Mutations in a minibinder against HypA

The target is hydrogenase maturation factor HypA from Actinomycetes.

Target sequence: MHEVALSQQLARVVARGAAGREVLSVQVEVGHLRQVVPEALRFAWSAVRKNTLQGPAELHITEIPAVIVCQECHAQTQLGEYLDFRCGQCSSREVETISGEEFRVVSIDVTPERNH

Starting binder sequence: GKWEVEEFSVKEIKAPNGNPVWKGLLRFRKESGKVFEDPLLMPFTEERKEKKKKEILQRMEEFKKFVLANN

The predicted pose of the binder on its target:
Amino acid sequence: MHEVALSQQLARVVARGAAGREVLSVQVEVGHLRQVVPEALRFAWSAVRKNTLQGPAELHITEIPAVIVCQECHAQTQLGEYLDFRCGQCSSREVETISGEEFRVVSIDVTPERNH
Amino acid sequence: GKWEVEEFSVKEIKAPNGNPVWKGLLRFRKESGKVFEDPLLMPFTEERKEKKKKEILQRMEEFKKFVLANN
């Protein structure tokens, strides 16, 4: 359901931006910490966008890695699939997230409106 | 082809760092042999263990229903 809810939110944002025009493609950034499975998001999108958008509305997903910065040794660590919030160099849990929480539309490609 | 559910399970595992995690496996298969997975990892604390299990199961069940309804 997480991917379905995200697809619904995405469709609302894209529909606003399209303003009635046909949507050719949608470029989105999704952070690793969102725990989104791209194939599941694309499946949900294919069903949801048909109800709200016109055009093929191809979904292009860029995954943004989850990176933390250690507050003790200042090393940056890219998190793997298990989301271990510890510095890779010193094992400190005093860390801050600097990327990986993204979920946003970067751009959409639409057809121009027809003139009289 | 229609998607059919091949796997729907949740099990407790340990991450490499020793932390407990609910691992959800949701897999669909077509007659053609094509496979579609929606794996999910949900770390938990002992205080929230059962709450997190309910959350992962609910999320998996709702997505399963969505996939089957859009077959």
């Amino acid at each position: 359901m997480h991917e379905v809810a995200l697809s619904q939110q995405l469709a609302r944002v894209v529909a606003r931006g399209a303003a009635g025009r046909e949507v050719l493609s949608v470029q989105v950034e999704v952070g690793h910490l969102r725990q989104v499975v791209p194939e599941a998001l694309r499946f949900a999108w294919s069903a949801v966008r048909k109800n709200t958008l016109q055009g093929p509305a191809e979904l292009h997903i860029t995954e943004i890695p989850a990176v933390i910065v250690c507050q003790e040794c200042h090393a940056q660590t890219q998190l793997g699939e298990y989301l271990d919030f510890r510095c890779g160099q010193c094992s400190s849990r005093e860390v801050e997230t600097i990327s990986g929480e993204e979920f946003r539309v970067v751009s959409i490609d639409v057809t121009p409106e027809r003139n009289h | 082809g229609k998607w059919e559910v091949e796997e729907f399970s949740v099990k407790e595992i340990k991450a490499p760092n020793g932390n407990p995690v609910w691992k959800g496996l949701l897999r669909f298969r077509k007659e053609s042999g094509k496979v579609f997975e929606d794996p999910l990892l949900m770390p938990f604390t002992e205080e929230r263990k059962e709450k997190k299990k309910k959350e992962i199961l609910q999320r998996m069940e709702e997505f399963k229903k969505f996939v089957l309804a859009n077959n």

All structures and binding effects described here come from computation, not experiment.

1. The first mutant of the binder is P16->Y + F63->V. P16, in a loop, rests against target Y82, and F63, on the helix, against target A40. The mutant is predicted to bind much more weakly, so the starting sequence remains the working design. No reliable bound structure emerges. Valine may leave a gap where the phenyl ring sat, but the two mutations cannot be separated.

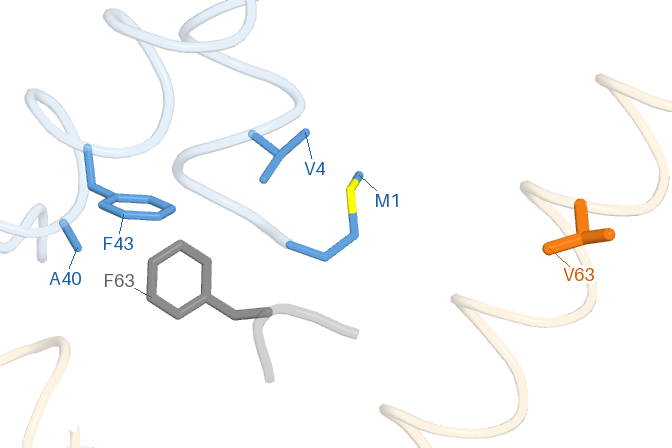
F63->V overlaid on the working design's pose, with the old side chain gray, the new one orange, and target M1, V4, A40 and F43 blue. The close-ups each come from a single predicted structure, whose polar contacts are dashed; some don't hold up in repeat predictions, and the text doesn't count them.

2. P39->I + F63->Y replaces a third-strand proline touching target V37 and the ring over target A40. The pair is predicted to impair binding severely. The new contacts are uncertain, though tyrosine's hydroxyl may be costly to bury against a nonpolar surface.

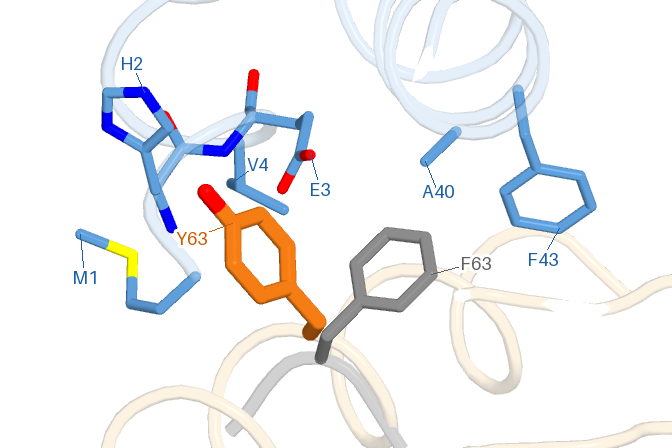
F63->Y overlaid on the working design's pose, with target M1, H2, E3, V4, A40 and F43.

3. E62->P + N70->D changes two helix residues, which contact target M1 and F43, respectively. This mutant is predicted to bind far more weakly, and its position on the target is unresolved. Proline probably disturbs the helix, while aspartate would bring a charge beside an aromatic ring.

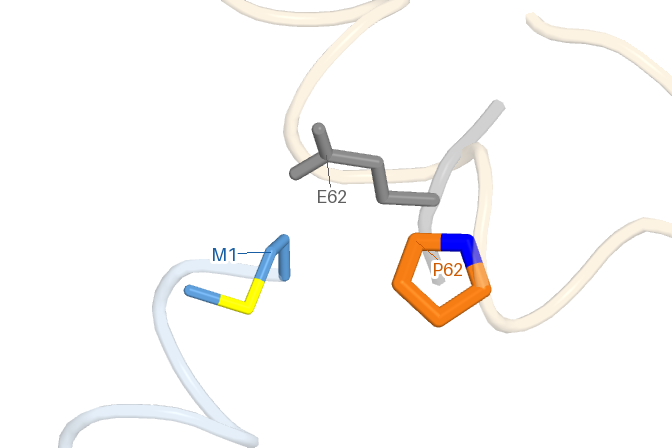
E62->P superimposed on the working design's pose, beside target M1.

4. In N17->V + L41->M, the original loop asparagine hydrogen-bonds to target D84, and the strand leucine lies against target E81 and Y82. The mutations are predicted to impair binding. V17 only grazes target R86, while M41 keeps the leucine's contacts and adds a backbone hydrogen bond to target Q35. Binder R59 loses its salt bridge to target E3 and its hydrogen bond to the target Q35 backbone, losses that plausibly outweigh the gain.

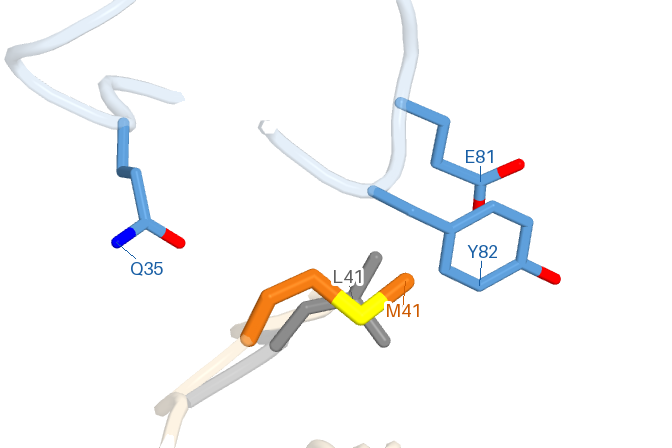
L41->M with target Q35, E81 and Y82.

5. N17->Y + L40->E alters the partner of target D84 and a strand leucine that only brushes target Q35. The resulting binder is predicted to bind much more weakly, with no dependable pose. Since L40 contributes little direct contact, a charge there may instead unsettle the binder's own fold.

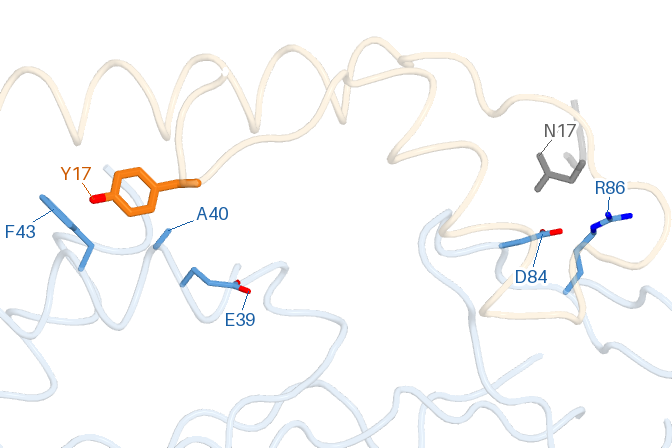
N17->Y overlaid on the working design's pose, with target E39, A40, F43, D84 and R86.

6. F36->Y + F63->V exchanges two phenylalanines. F36, on the third strand, covers target E39, A40 and F43, and F63 also meets target A40. Together the mutations are predicted to impair binding greatly. The interface cannot be modelled with confidence. F63->V, shared with mutant 1, is a suspect, although it is again not alone.

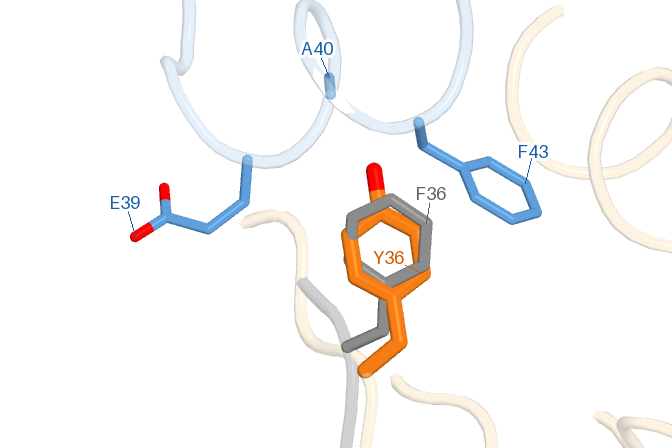
F36->Y with target E39, A40 and F43.

7. L41->N + F63->V replaces the leucine on target E81 and Y82 and the ring on target A40. The mutant is predicted to bind far more weakly and has no clear placement. Similar outcomes with different partner mutations suggest that valine, small and poorly suited to helices, cannot stand in for F63.

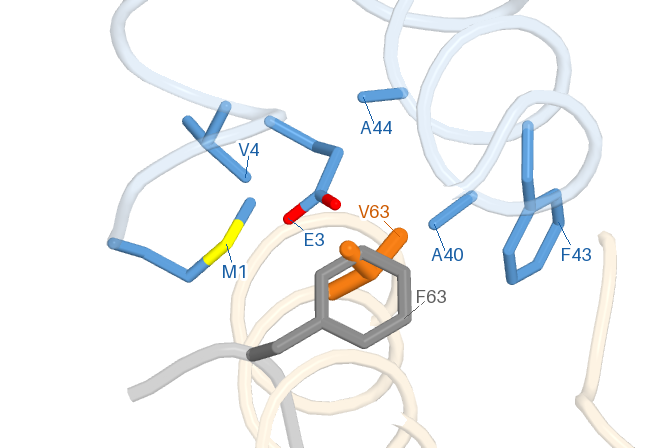
F63->V with target M1, E3, V4, A40, F43 and A44.

8. R59->N + E62->F changes the helix where it faces the target's N-terminus. R59 touches target H2, pairs with target E3 and hydrogen-bonds to the target Q35 backbone, while E62 contacts target M1. The combination is predicted to impair binding sharply. No trustworthy pose results, but asparagine lacks arginine's charge and reach, so the salt bridge is presumably lost.

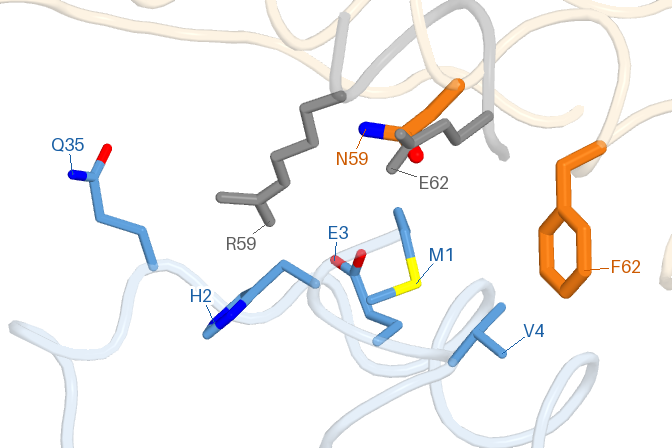
R59->N + E62->F overlaid on the working design's pose, with target M1, H2, E3, V4 and Q35.

9. F36->M + E62->W replaces the ring on target E39, A40 and F43 and the glutamate on target M1. This design is predicted to bind more weakly. M36 retains target E39 and F43, and W62 reaches target M1 and V4. Binder L40 now packs against target Q35 and the binder L41 backbone hydrogen-bonds to it, but binder R59 loses its bond to that residue's backbone. These mixed changes do not clearly explain the outcome.

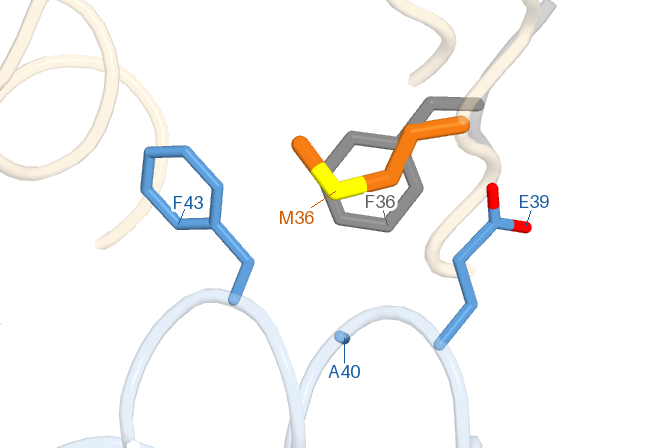
F36->M with target E39, A40 and F43.

10. N17->W + V67->I enlarges the loop residue bonded to target D84 and a helix residue touching target F43. The mutant is predicted to bind much more weakly. Its contacts are unresolved, and crowding at either site is only a possibility.

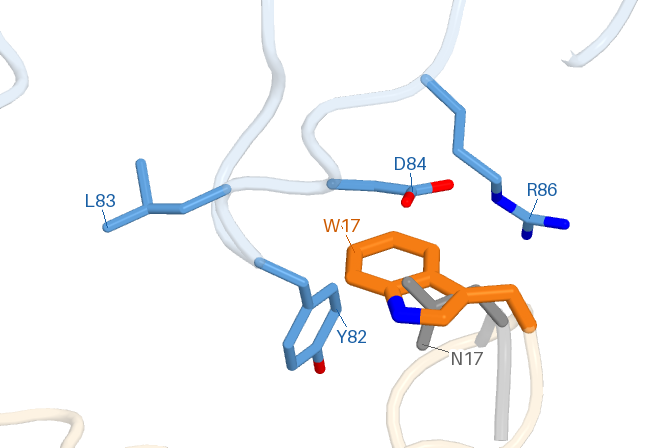
N17->W with target Y82, L83, D84 and R86.

11. In P16->I + N70->L, the original residues lean on target Y82 and F43, respectively. The mutations are predicted to impair binding, and no firm pose is found. Both add nonpolar bulk near aromatic rings, but that may not compensate for losing a proline that shapes the loop.

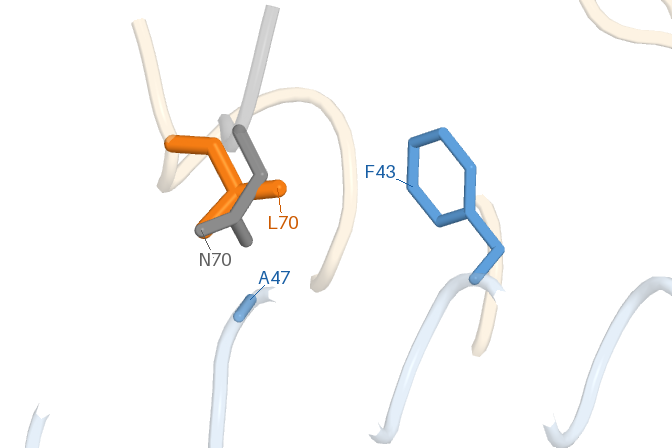
N70->L with target F43 and A47.

12. P16->V + D38->N replaces the proline on target Y82 and a strand aspartate close to the similarly charged target E3. The binder is predicted to bind more weakly, with an uncertain placement. Neutralizing D38 should ease repulsion, so the proline's loss is the likelier cause, though neither mutation is isolated.

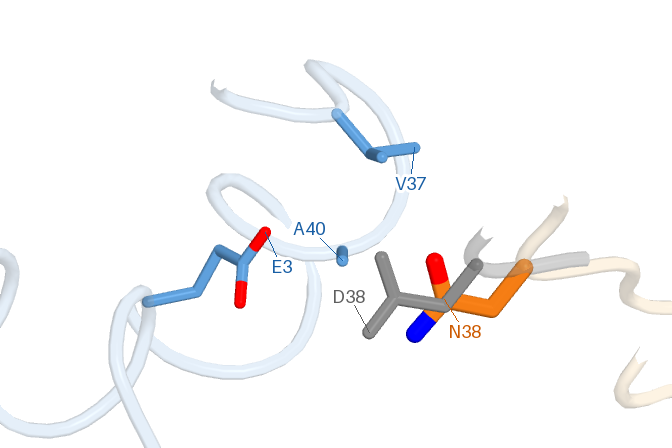
D38->N with target E3, V37 and A40.

13. N17->Y + N19->Q changes the hydrogen-bond partner of target D84 and a second-strand residue with no lasting target contact. Predicted binding is essentially unchanged, and the mutant is not adopted. Y17 only skims target D84, and Q19 gains no stable contact. The hydrogen bond thus seems dispensable, which points to L40->E as the main problem in mutant 5.

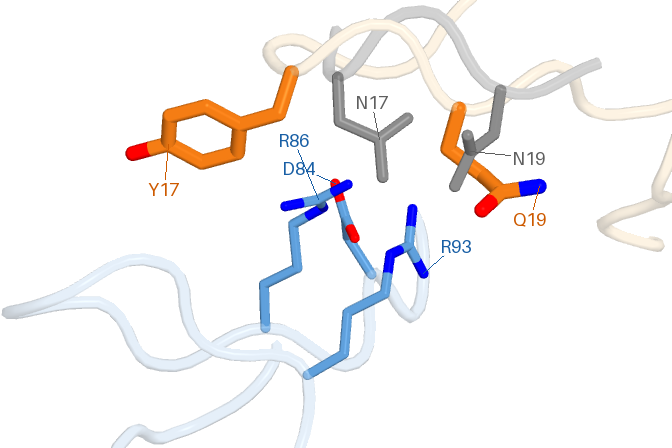
N17->Y + N19->Q with target D84, R86 and R93.

14. A15->M + F66->Y alters a first-strand alanine against target Y82 and a helix phenylalanine nestled among target V4, F43, A44 and A47. The pair is predicted to impair binding severely, leaving no reliable structure. The nonpolar patch probably accommodates a hydroxyl poorly, although the longer methionine could also contribute.

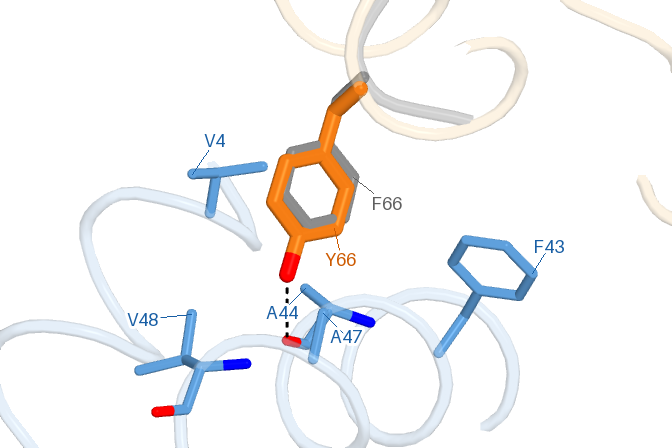
F66->Y with target V4, F43, A44, A47 and V48.

15. F63->W + V67->K changes the helix residues on target A40 and F43, respectively. This mutant is predicted to bind far more weakly, and its contacts cannot be assigned. Tryptophan may be too large for the site, and lysine would put a charge on a hydrophobic face.

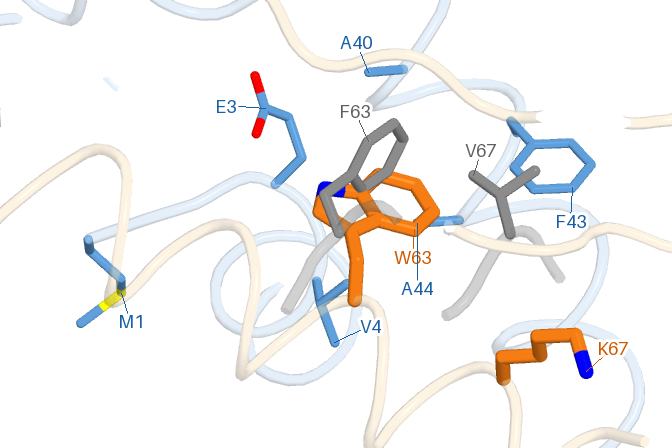
F63->W + V67->K with target M1, E3, V4, A40, F43 and A44.

16. F36->L + E62->D shortens the side chain over target E39, A40 and F43 and the one on target M1. The mutant is predicted to bind much more tightly and becomes the working design. L36 keeps target E39 and F43, D62 still touches target M1, and binder L41 gains a backbone hydrogen bond to target Q35. Mutant 9 also has that bond, but here binder R59 keeps its own bond to the same residue. The smaller side chains may let the binder seat better, though neither can be credited alone.

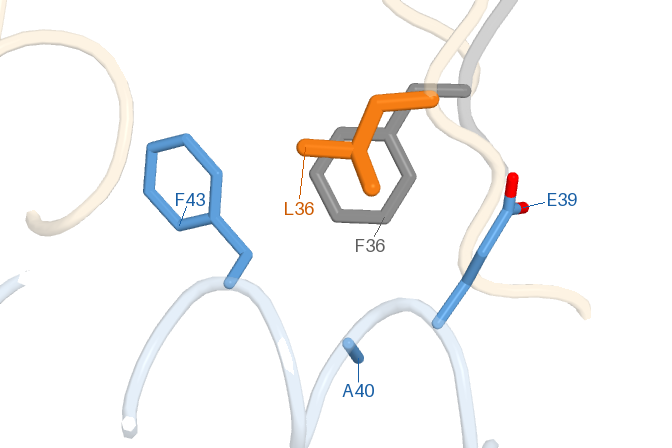
F36->L with target E39, A40 and F43.

17. D38->Y + K51->E, made on the new working design, replaces the aspartate near target E3 and a helix lysine without persistent target contact. The mutations are predicted to improve binding greatly, and both are carried forward. Y38 hydrogen-bonds to target E3 and packs against target E3, V37 and A40, while E51 makes no stable contact. Binder P43 now meets target Y82, and binder L36 leaves target E39. Trading charge repulsion for a hydrogen bond and packing is the likely benefit, although K51->E may contribute indirectly.

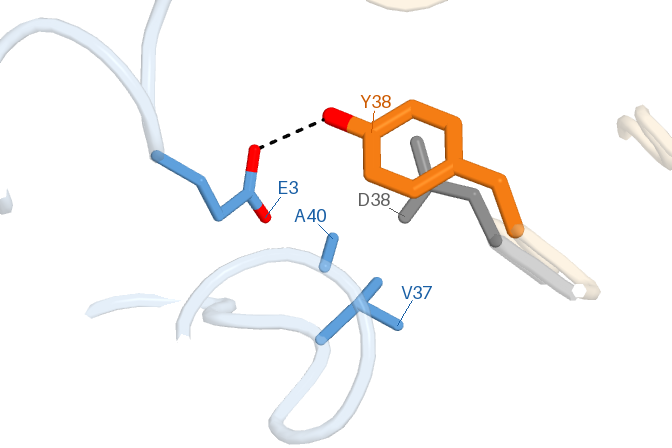
D38->Y with target E3, V37 and A40.

18. N17->E + F66->Q replaces the asparagine bonded to target D84 and the ring among target V4, F43, A44 and A47. The mutant is predicted to bind much more weakly than the working design. E17 has no lasting contact, and Q66 keeps the ring's partners except target A47. Binder W3 loses target F43, and binder A15 and P16 lose target Y82, although binder P43 gains target L83 and binder N70 gains target F43. A polar amide in the hydrophobic patch and an acid near target D84 may both be unfavorable.

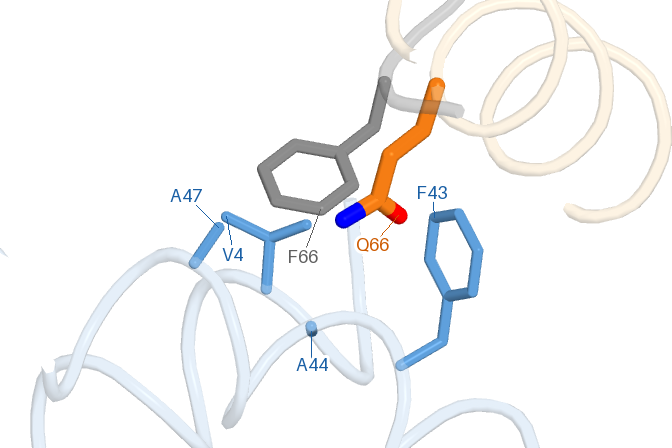
F66->Q with target V4, F43, A44 and A47.

19. A15->D + K23->S changes the alanine on target Y82 and a second-strand lysine with no consistent target contact. This design is predicted to bind about as tightly as the working design, which is retained. D15 still touches target Y82 but lies near the like charge of target D84, and binder P43 loses target Y82. New hydrogen bonds, from binder N17 to target R86 and binder N19 to target D84, may offset those costs.

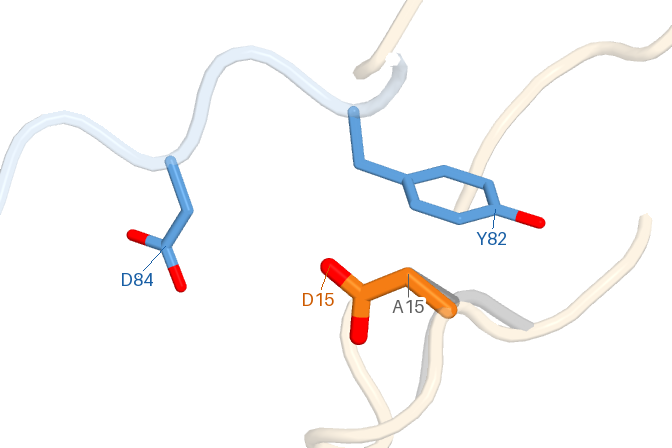
A15->D with target Y82 and D84.

The best design overall carries F36->L + D38->Y + K51->E + E62->D and is predicted to bind much more tightly than the starting binder, with a confidently modelled interface.

Final binder sequence: GKWEVEEFSVKEIKAPNGNPVWKGLLRFRKESGKVLEYPLLMPFTEERKEEKKKEILQRMEDFKKFVLANN

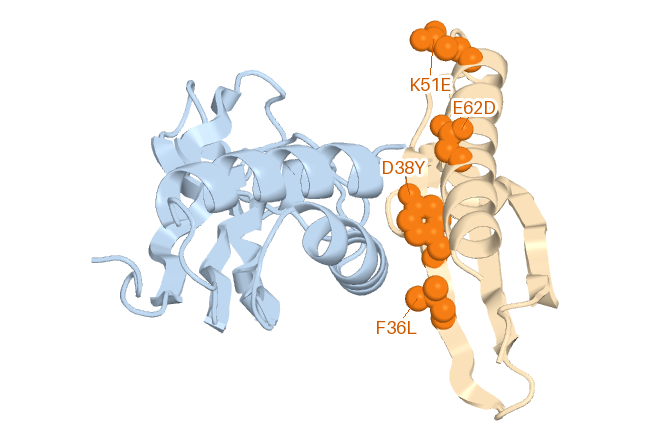
The whole final complex, with the target pale blue, the binder pale orange, and side chains that differ from the start as orange spheres.

The predictions favor a hydrophobic helix face, made of binder F63, F66 and V67, against target V4, A40, F43, A44 and A47. Near the target's N-terminus, they favor side chains that complement target E3: arginine at binder position 59 for a salt bridge, and tyrosine at 38 for hydrogen bonding and packing. Leucine at binder position 36 and aspartate at 62 are favored as a compact pair, touching target F43 and M1. Binder L41 bonds to target Q35 through its backbone and joins binder A15, P16, V21 and P43 in nonpolar packing around target Y82. Binder positions 15 and 17 appear to tolerate some substitutions.

Because all mutations come in pairs, what to avoid is an inference. The predictions disfavor designs that resize binder F63, add polarity at binder positions 63, 66 or 67, shorten binder R59, or put proline or a bulky aromatic at binder position 62. They also argue against removing binder P16, introducing an acid at binder position 40, or leaving a negative charge beside target E3.